# Side-chain changes in an antibody Fv modelled against a response regulator receiver protein

The target was a response regulator receiver protein from Geobacteraceae.

Target sequence: MARILLIDDDPQVRTVLKGFLQIGGHRVIEAENGRQGQRRLLDEQVDLVITDIVMPESDGFEVIMSSARKDSSLKIIAITGGSPNLTQQTLLTIAQRMPVSKVLAKPVTCEVLLTAVQDALAATAPQQLL

Starting Fv, numbered sequentially along each chain: VH: QVQLVQSGAEVKKPGSSVKVSCKASGGTFTDYTIHWVRQAPGQGLEWIGRIYPSDGYTNYNQKFKGRATITADKSTSTAYMELSSLRSEDTAVYYCARGNLGLSGKLAYWGQGTLVTVSS VL: QIQLTQSPSSLSASVGDRVTITCSASSSIYGVYWYQQKPGKAPKAWIYYTDLLQSGVPSRFSGSGSGTDYTLTISSLQPEDFATYYCQQKGDLPLTFGGGTKVEIK

The two are predicted to dock like this:
């Protein structure tokens, strides 16, 4: 099972997503913003990052770019619900240019999240076995 | 409407300090980081650092660490940059800048700039 | 720290010319931001995430690149495009800018 860093500024959303990941048998490391998330990456072993894009004082894309530069093997899933100034479609367009395994639109169900996690963690293994 | 209004131009002697203000309006002050960037006459752009207004956490370009101090006052929605031990090569226009919610690293909004002249 | 090298440092071109500006990073990055600056004015956000135009930017501007090598292209230069263009990276601290490319109209 994977060690997953979950970055989301909304504590209710973060609690729900943590619960979903724990149902999947994963260990969850929480962060409430991008700065705390980057600190966790220095202090902990992390197999997968799940990050919200729109957060106060944080740019989820900056988190994605800096994390991938630090460790190119790190798997990353982005989650977005949009904001008043940035449509969900605009955020999805930007995310397609980033080193992410998957981009998920909020709201995220347990099945969708766990499937995305399984696919992200296995992404290089299926190519190697074929 | 997002606006960043900076304090006026200053003339300083070598060895002194300068403190430039940046008052933000439009939006929520604690939703984004405030960056400071300078530009010497005829030269390029140089990042000084940034502040997270919610808790005052800062990042500095190592070149300025020890001389630059960036602060923010949430009650007035104002950021400050103080540069100490001024030298003639610190003569520049100093800009504050910020991003949008969700893209806080894209510097979409810039103050008008503050010319700081350091002369003997 | 990541250094960005812009080329050329300046250029002169005629209205209607295709202009290309390069930005090379000292190590691989996941994209650049471009700013336009006119004399006496603050920089303006122009292109973000390599190839996405800021709102209000004419479609004659485009961006491309990956890894260490990035470009800004103006397909048909107009008089209002006279400016200095800067690239920037935000993937690592300190945030760094290229040295700028001054575009002059003949």
């Amino acid at each position: 099972m994977a060690r997953i860093l979950l970055i989301d500024d909304d504590p209710q959303v973060r609690t729900v997503l943590k619960g979903f990941l724990q149902i999947g048998g994963h260990r969850v490391i929480e962060a409430e913003n991008g700065r705390q998330g980057q600190r966790r990456l220095l202090d902990e072993q992390v197999d997968l990052v799940i990050t919200d894009i729109v957060m106060p004082e944080s740019d989820g894309f900056e988190v994605i770019m800096s994390s991938a530069r630090k460790d190119s093997s790190l798997k990353i899933i982005a989650i977005t619900g949009g904001s008043p100034n940035l449509t969900q479609q605009t955020l999805l367009t930007i995310a397609q240019r980033m080193p992410v395994s998957k981009v998920l639109a909020k709201p995220v169900t347990c099945e969708v999240l766990l499937t995305a996690v399984q696919d992200a963690l296995a992404a290089t293994a299926p190519q190697q076995l074929l | 409407q997002v606006q960043l209004v900076q304090s006026g131009a200053e003339v300083k002697k070598p060895g002194s300090s300068v403190k430039v203000s940046c008052k933000a309006s439009g939006g929520t002050f604690t939703d984004y980081t405030i960056h400071w960037v300078r530009q010497a006459p005829g030269q390029g752009l140089e990042w000084i650092g940034r502040i997270y207004p919610s808790d005052g956490y800062t990042n500095y370009n190592q070149k300025f660490k020890g001389r630059a101090t960036i602060t923010a006052d949430k009650s007035t929605s104002t950021a400050y940059m103080e540069l100490s031990s001024l030298r003639s090569e610190d003569t520049a226009v100093y800009y504050c800048a910020r991003g949008n919610l969700g893209l806080s690293g894209k510097l979409a909004y810039w103050g008008q700039g503050t010319l700081v002249t350091v002369s003997s | 720290q990541i250094q960005l090298t812009q080329s050329p440092s300046s250029l002169s071109a005629s209205v209607g010319d295709r202009v290309t500006i390069t930005c090379s990073a000292s190590s691989s990055i996941y994209g650049v931001y471009w700013y336009q600056q006119k004399p006496g004015k603050a920089p303006k956000a122009w292109i973000y995430y390599t190839d996405l135009l800021q709102s209000g930017v004419p479609s004659r501007f485009s961006g491309s690149g990956s890894g260490t090598d990035y470009t800004l292209t103006i397909s048909s230069l107009q008089p209002e495009d006279f400016a200095t263009y800067y690239c920037q990276q935000k993937g690592d601290l300190p945030l760094t800018f290229g040295g700028g490319t001054k575009v002059e109209i003949k």

All structures and outcomes were computed predictions and were not tested experimentally.

## Light CDR3

In round 1, the binder bearing light Lys90 to Leu was predicted to bind better than the starting design. The lysine had only grazed target Glu62, whereas the leucine rested against target Met65. Light Asp92 also settled against target Arg69, while light Tyr49 lost a hydrogen bond to target Asp59. A nonpolar contact with methionine probably served better than a charge that formed no salt bridge with the target. This variant became the template, the best design so far and the basis for further changes.

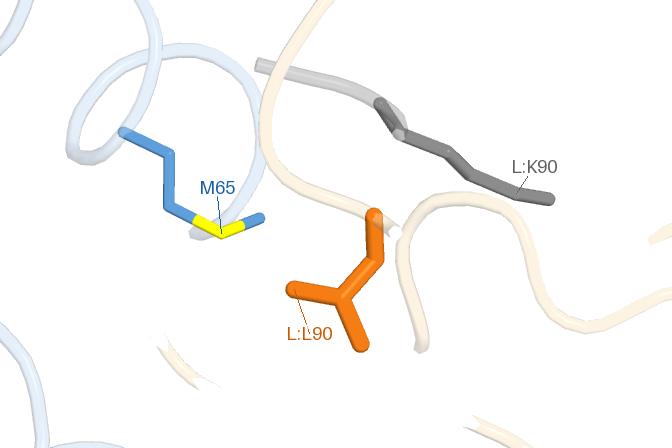
Light Lys90 to Leu beside target Met65, with the old side chain in gray, the new one in orange and the target in blue. The close-ups each come from a single predicted structure, whose polar contacts are dashed; the discussion ignores those that don't recur across predictions.

## Heavy CDR2 and CDR3

Round 2 evaluated heavy Ser54 to Gln, which hurt predicted binding. The serine had held target Glu57 through both backbone and side-chain hydrogen bonds, and glutamine kept the backbone bond but otherwise merely lay against it. Heavy Thr33 lost contact with Glu57, and the like charge of heavy Asp55 came close to it. A short hydroxyl side chain appeared better placed to secure this carboxylate.

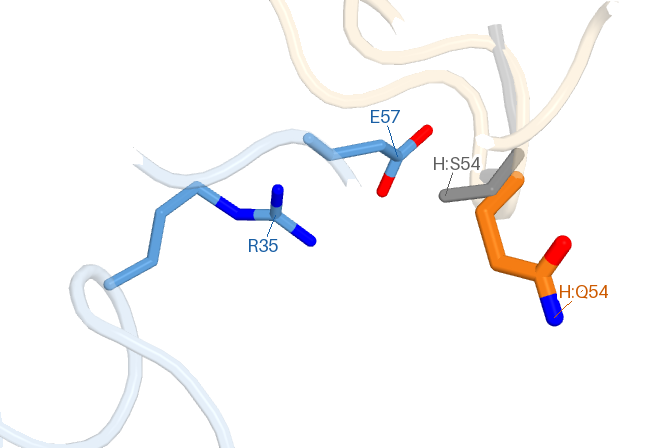
Heavy Ser54 to Gln, with target Arg35 and Glu57.

In round 3, the heavy Gly102 to Met variant was modelled to engage the target less strongly than the template did. Glycine had skimmed target Ile53, Val54, Asp59 and Phe61. Methionine pressed against target Val54 and Leu86, and heavy Ser104 gained a hydrogen bond to target Glu62, but heavy Thr33 again parted from target Glu57. The contacts did not readily explain the decline, although the loop may have depended on glycine's small size or backbone freedom.

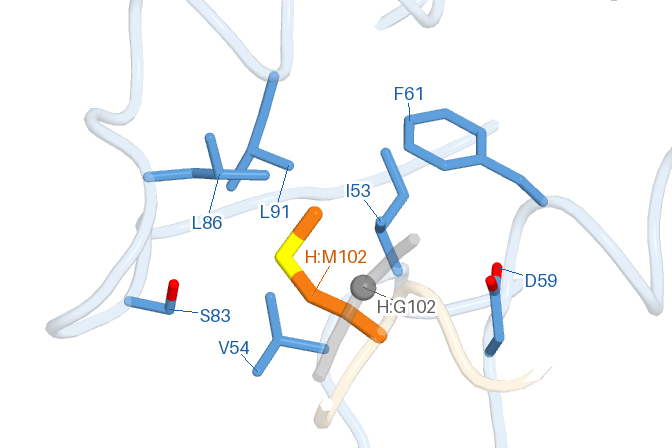
Heavy Gly102 to Met, with target residues including Val54, Asp59, Phe61 and Leu86.

In round 4, the binder bearing heavy Ser54 to His was predicted to bind worse than the template. Histidine touched target Glu57 but kept none of the serine's hydrogen bonds. As with glutamine, heavy Asp55 approached Glu57 and heavy Thr33 left it; light Asp92 also fitted less closely against target Arg69. Both larger replacements thus seemed to disturb the polar arrangement around Glu57, and serine was retained.

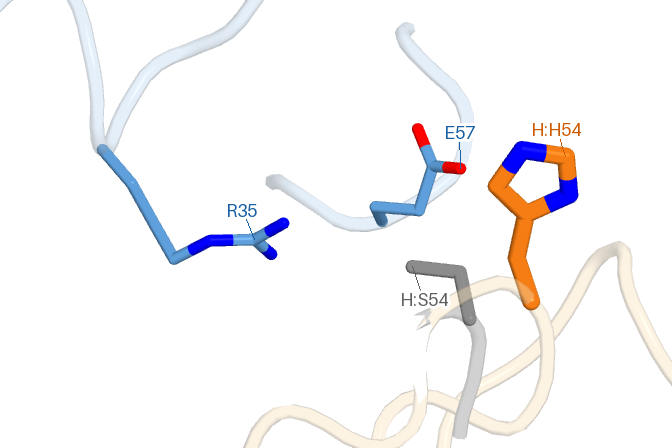
Heavy Ser54 to His, with target Arg35 and Glu57.

Round 5 evaluated heavy Lys106 to Leu, which helped predicted binding. Neither residue touched the target consistently, so the contacts offered no explanation. An indirect effect on loop conformation or overall charge was possible. The leucine was carried into the template.

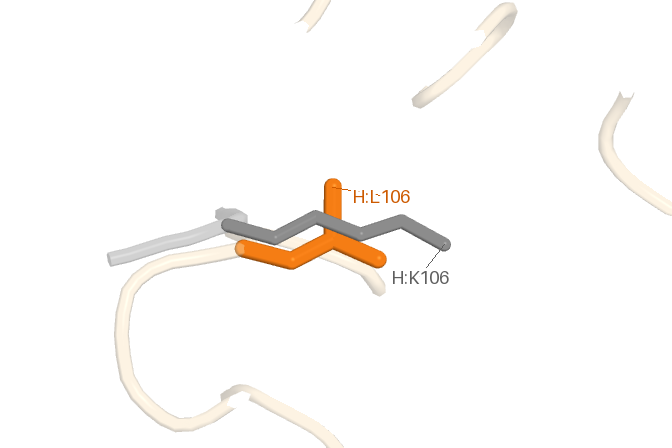
Heavy Lys106 to Leu, with no target residue near enough to be drawn.

In round 6, the heavy Ser104 to Thr variant was computed to engage the target about as strongly as the template did. Threonine reproduced the serine's backbone and side-chain hydrogen bonds to target Asp59, presumably because it also carries a hydroxyl near the backbone. Heavy Leu103 lost contact with target Phe61 at no evident cost. The template kept serine.

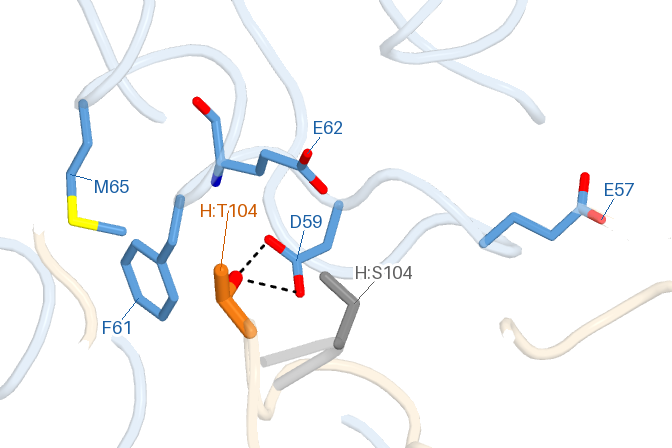
Heavy Ser104 to Thr, with target residues including Asp59, Phe61 and Glu62.

## The CDR1 loops

In round 7, the binder bearing heavy Asp31 to Ser was predicted to bind about as well as the template. Both residues made a backbone-to-backbone hydrogen bond with target Glu57, which suggested that the side-chain charge mattered little. Heavy Leu103 again separated from target Phe61, and the change was not adopted.

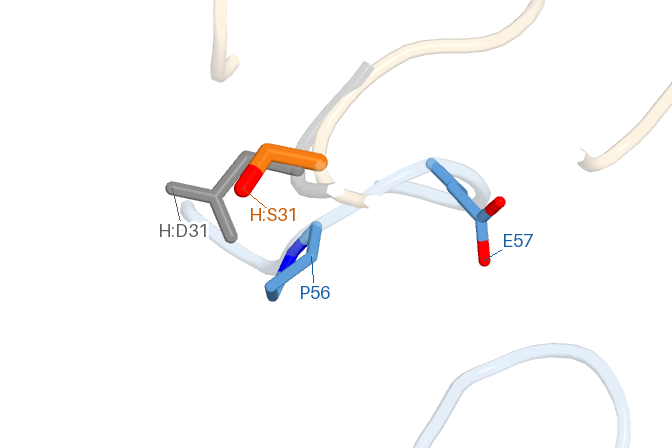
Heavy Asp31 to Ser, with target Pro56 and Glu57.

Round 8 evaluated light Tyr30 to Phe, which neither helped nor hurt modelled binding. Either ring lay against target Met65, Met98 and Pro99, although the variant lacked the contact between heavy Leu103 and target Phe61. This nonpolar patch apparently had little use for the hydroxyl. Tyrosine stayed in the template.

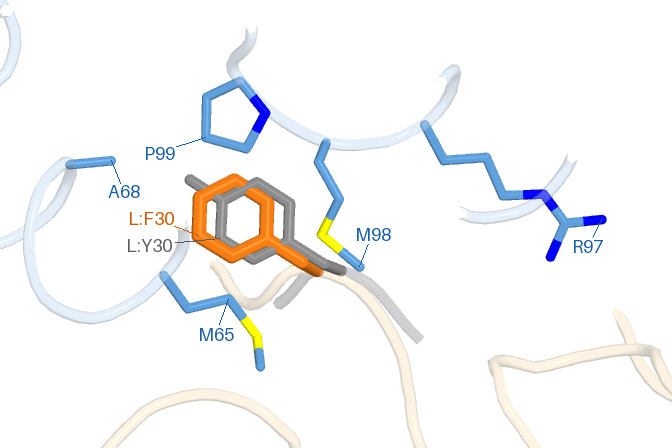
Light Tyr30 to Phe, with target residues including Met65, Met98 and Pro99.

## Light CDR3 and CDR2

In round 9, the light Leu90 to Met variant was predicted to engage the target about as strongly as the template did. Where leucine had sat against target Met65, methionine only brushed Met65 and Met98, and heavy Leu101 lost touch with target Val54. Leucine was kept. The similar result suggested that the gain in round 1 owed more to replacing lysine with a nonpolar residue than to an exact fit.

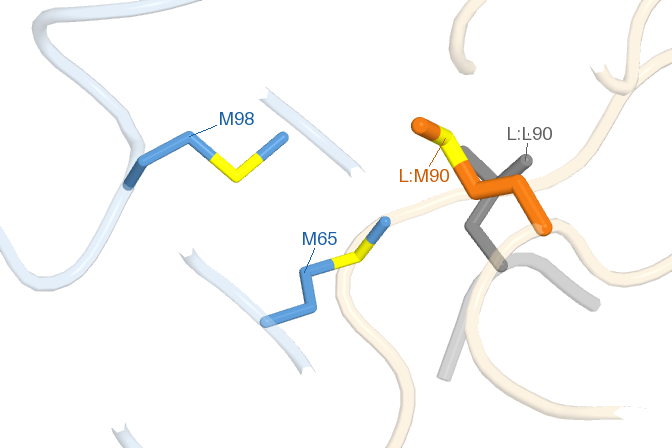
Light Leu90 to Met, with target Met65 and Met98.

In round 10, the binder bearing light Tyr49 to Leu was computed to bind about as well as the template. Leucine gave up target Phe61 but still met Ile94 and Met98, and it leaned on Arg97 while keeping the backbone hydrogen bond there. Heavy CDR3 contacts also shifted: Asn100 reached target Leu86, Leu103 reached target Ile94, and Leu101 exchanged its contact with target Val54 for a backbone hydrogen bond to target Ser83. These gains may have offset the loss of the ring. The template was unchanged.

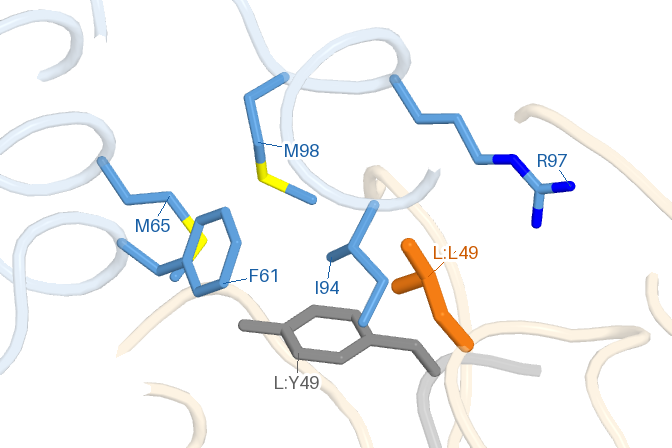
Light Tyr49 to Leu, with target Phe61, Met65, Ile94, Arg97 and Met98.

## Heavy CDR3 and light CDR2

Round 11 evaluated heavy Gly105 to Phe, which helped predicted binding. Glycine had made no lasting contact, whereas the new ring lay against target Glu62. It probably covered previously unused surface, perhaps the glutamate's methylene groups, and this apparently outweighed the separation of heavy Leu103 from target Phe61. The phenylalanine joined the template.

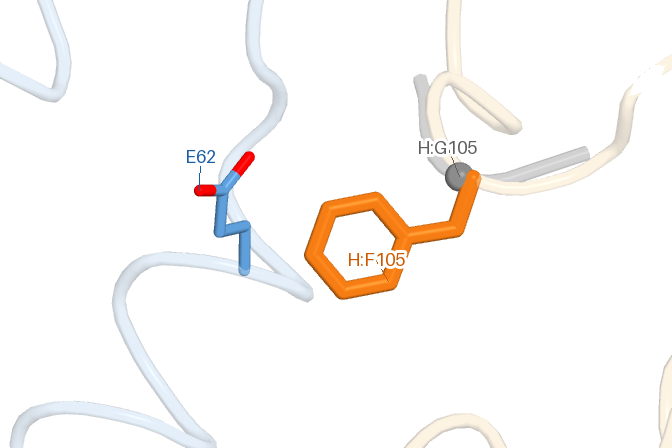
Heavy Gly105 to Phe, with target Glu62.

In round 12, the light Tyr49 to Glu variant was modelled to engage the target about as strongly as the updated template did. Glutamate kept the contact with target Ile94 and the backbone hydrogen bond to Arg97, but no longer met Phe61 or Met98. Heavy Leu103 picked up target Phe61 and Ile94 while losing its backbone bond to Asp59, and light Tyr48 reached target Thr90. As in round 10, the preserved bond to Arg97 and adjustments nearby may have made the ring dispensable. The change was not carried forward.

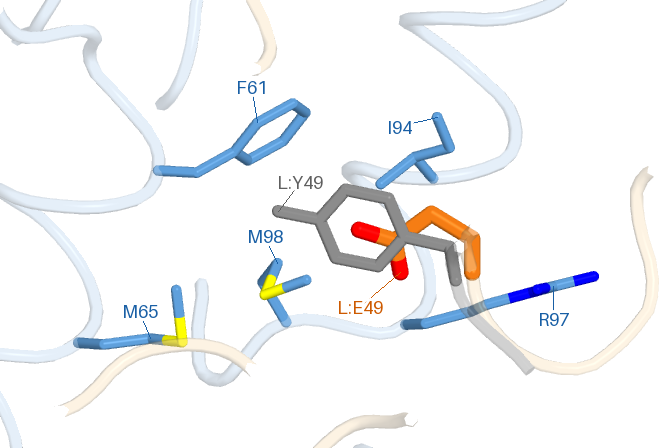
Light Tyr49 to Glu, with target Phe61, Met65, Ile94, Arg97 and Met98.

## Heavy CDR2 and CDR1

In round 13, the binder bearing heavy Tyr52 to His was predicted to bind about as well as the template. Tyrosine had spanned target Arg35, Glu57 and Ser58; histidine left Arg35, stayed against Glu57 and hydrogen-bonded to Ser58. Heavy Thr33 traded its packing against target Glu57 for a hydrogen bond to that residue's backbone, which heavy Ser104 also bonded. Heavy Leu103 replaced light Tyr49 against target Phe61. New polar bonds seemingly balanced the lost packing, and the template kept tyrosine.

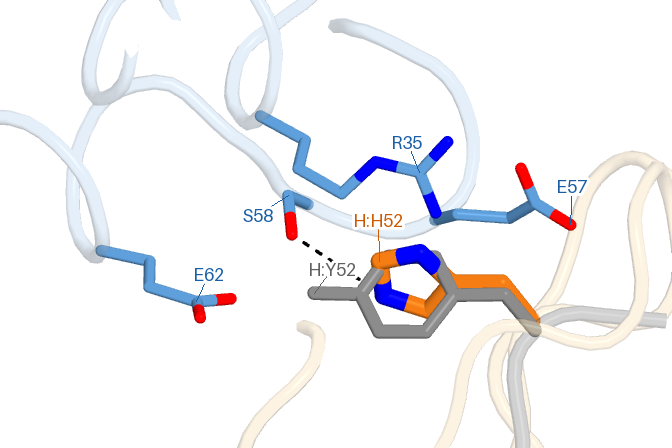
Heavy Tyr52 to His, with target Arg35, Glu57, Ser58 and Glu62.

Round 14 evaluated heavy Thr33 to Tyr, which hurt predicted binding. Tyrosine still touched target Glu57, but heavy Asp31 lost its backbone bond to that residue and heavy Asp55 drew close to its charge. Heavy Tyr52 also came away from target Arg35 and Ser58. A new hydrogen bond from heavy Asn100 to target Asn85 and a contact between heavy Phe105 and target Met65 did not compensate. The bulky ring probably crowded its neighbours, and threonine was retained.

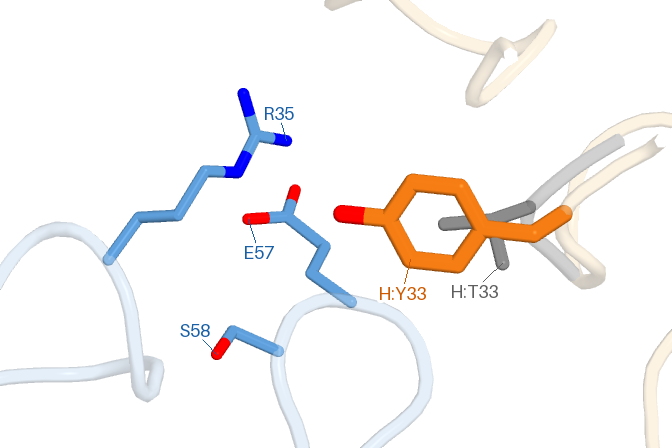
Heavy Thr33 to Tyr, with target Arg35, Glu57 and Ser58.

## The whole interface

The best design combined light Lys90 to Leu, heavy Lys106 to Leu and heavy Gly105 to Phe. It was predicted to bind far better than the starting design, and its interface was modelled with confidence.

Final sequence: VH: QVQLVQSGAEVKKPGSSVKVSCKASGGTFTDYTIHWVRQAPGQGLEWIGRIYPSDGYTNYNQKFKGRATITADKSTSTAYMELSSLRSEDTAVYYCARGNLGLSFLLAYWGQGTLVTVSS VL: QIQLTQSPSSLSASVGDRVTITCSASSSIYGVYWYQQKPGKAPKAWIYYTDLLQSGVPSRFSGSGSGTDYTLTISSLQPEDFATYYCQQLGDLPLTFGGGTKVEIK

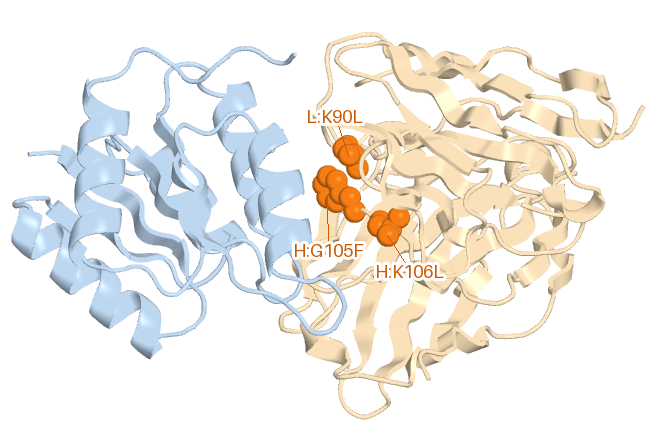
The final complex, with the target in pale blue, the binder in pale orange and side chains that differ from the start as orange spheres.

The predictions favored small hydroxyl side chains facing the target's acidic loop: heavy Thr33 and Ser54 at target Glu57, and serine or threonine at heavy 104 beside target Asp59. They also favored leucine or methionine at light 90, phenylalanine at heavy 105 and leucine over lysine at heavy 106. Either tyrosine or phenylalanine at light 30 suited the target's methionine patch. Salt bridges joined heavy Arg50 and Asp55 to target Glu62 and Arg35, and light Asp51 and Asp92 to target Arg97 and Arg69, respectively, although these positions were never varied.

Heavy 31, heavy 52 and light 49 tolerated the replacements tried, without predicted gain. The predictions argued against methionine in place of heavy Gly102, and against larger residues at heavy 33 or 54, which cost hydrogen bonds to target Glu57 and left it near the like charge of heavy Asp55.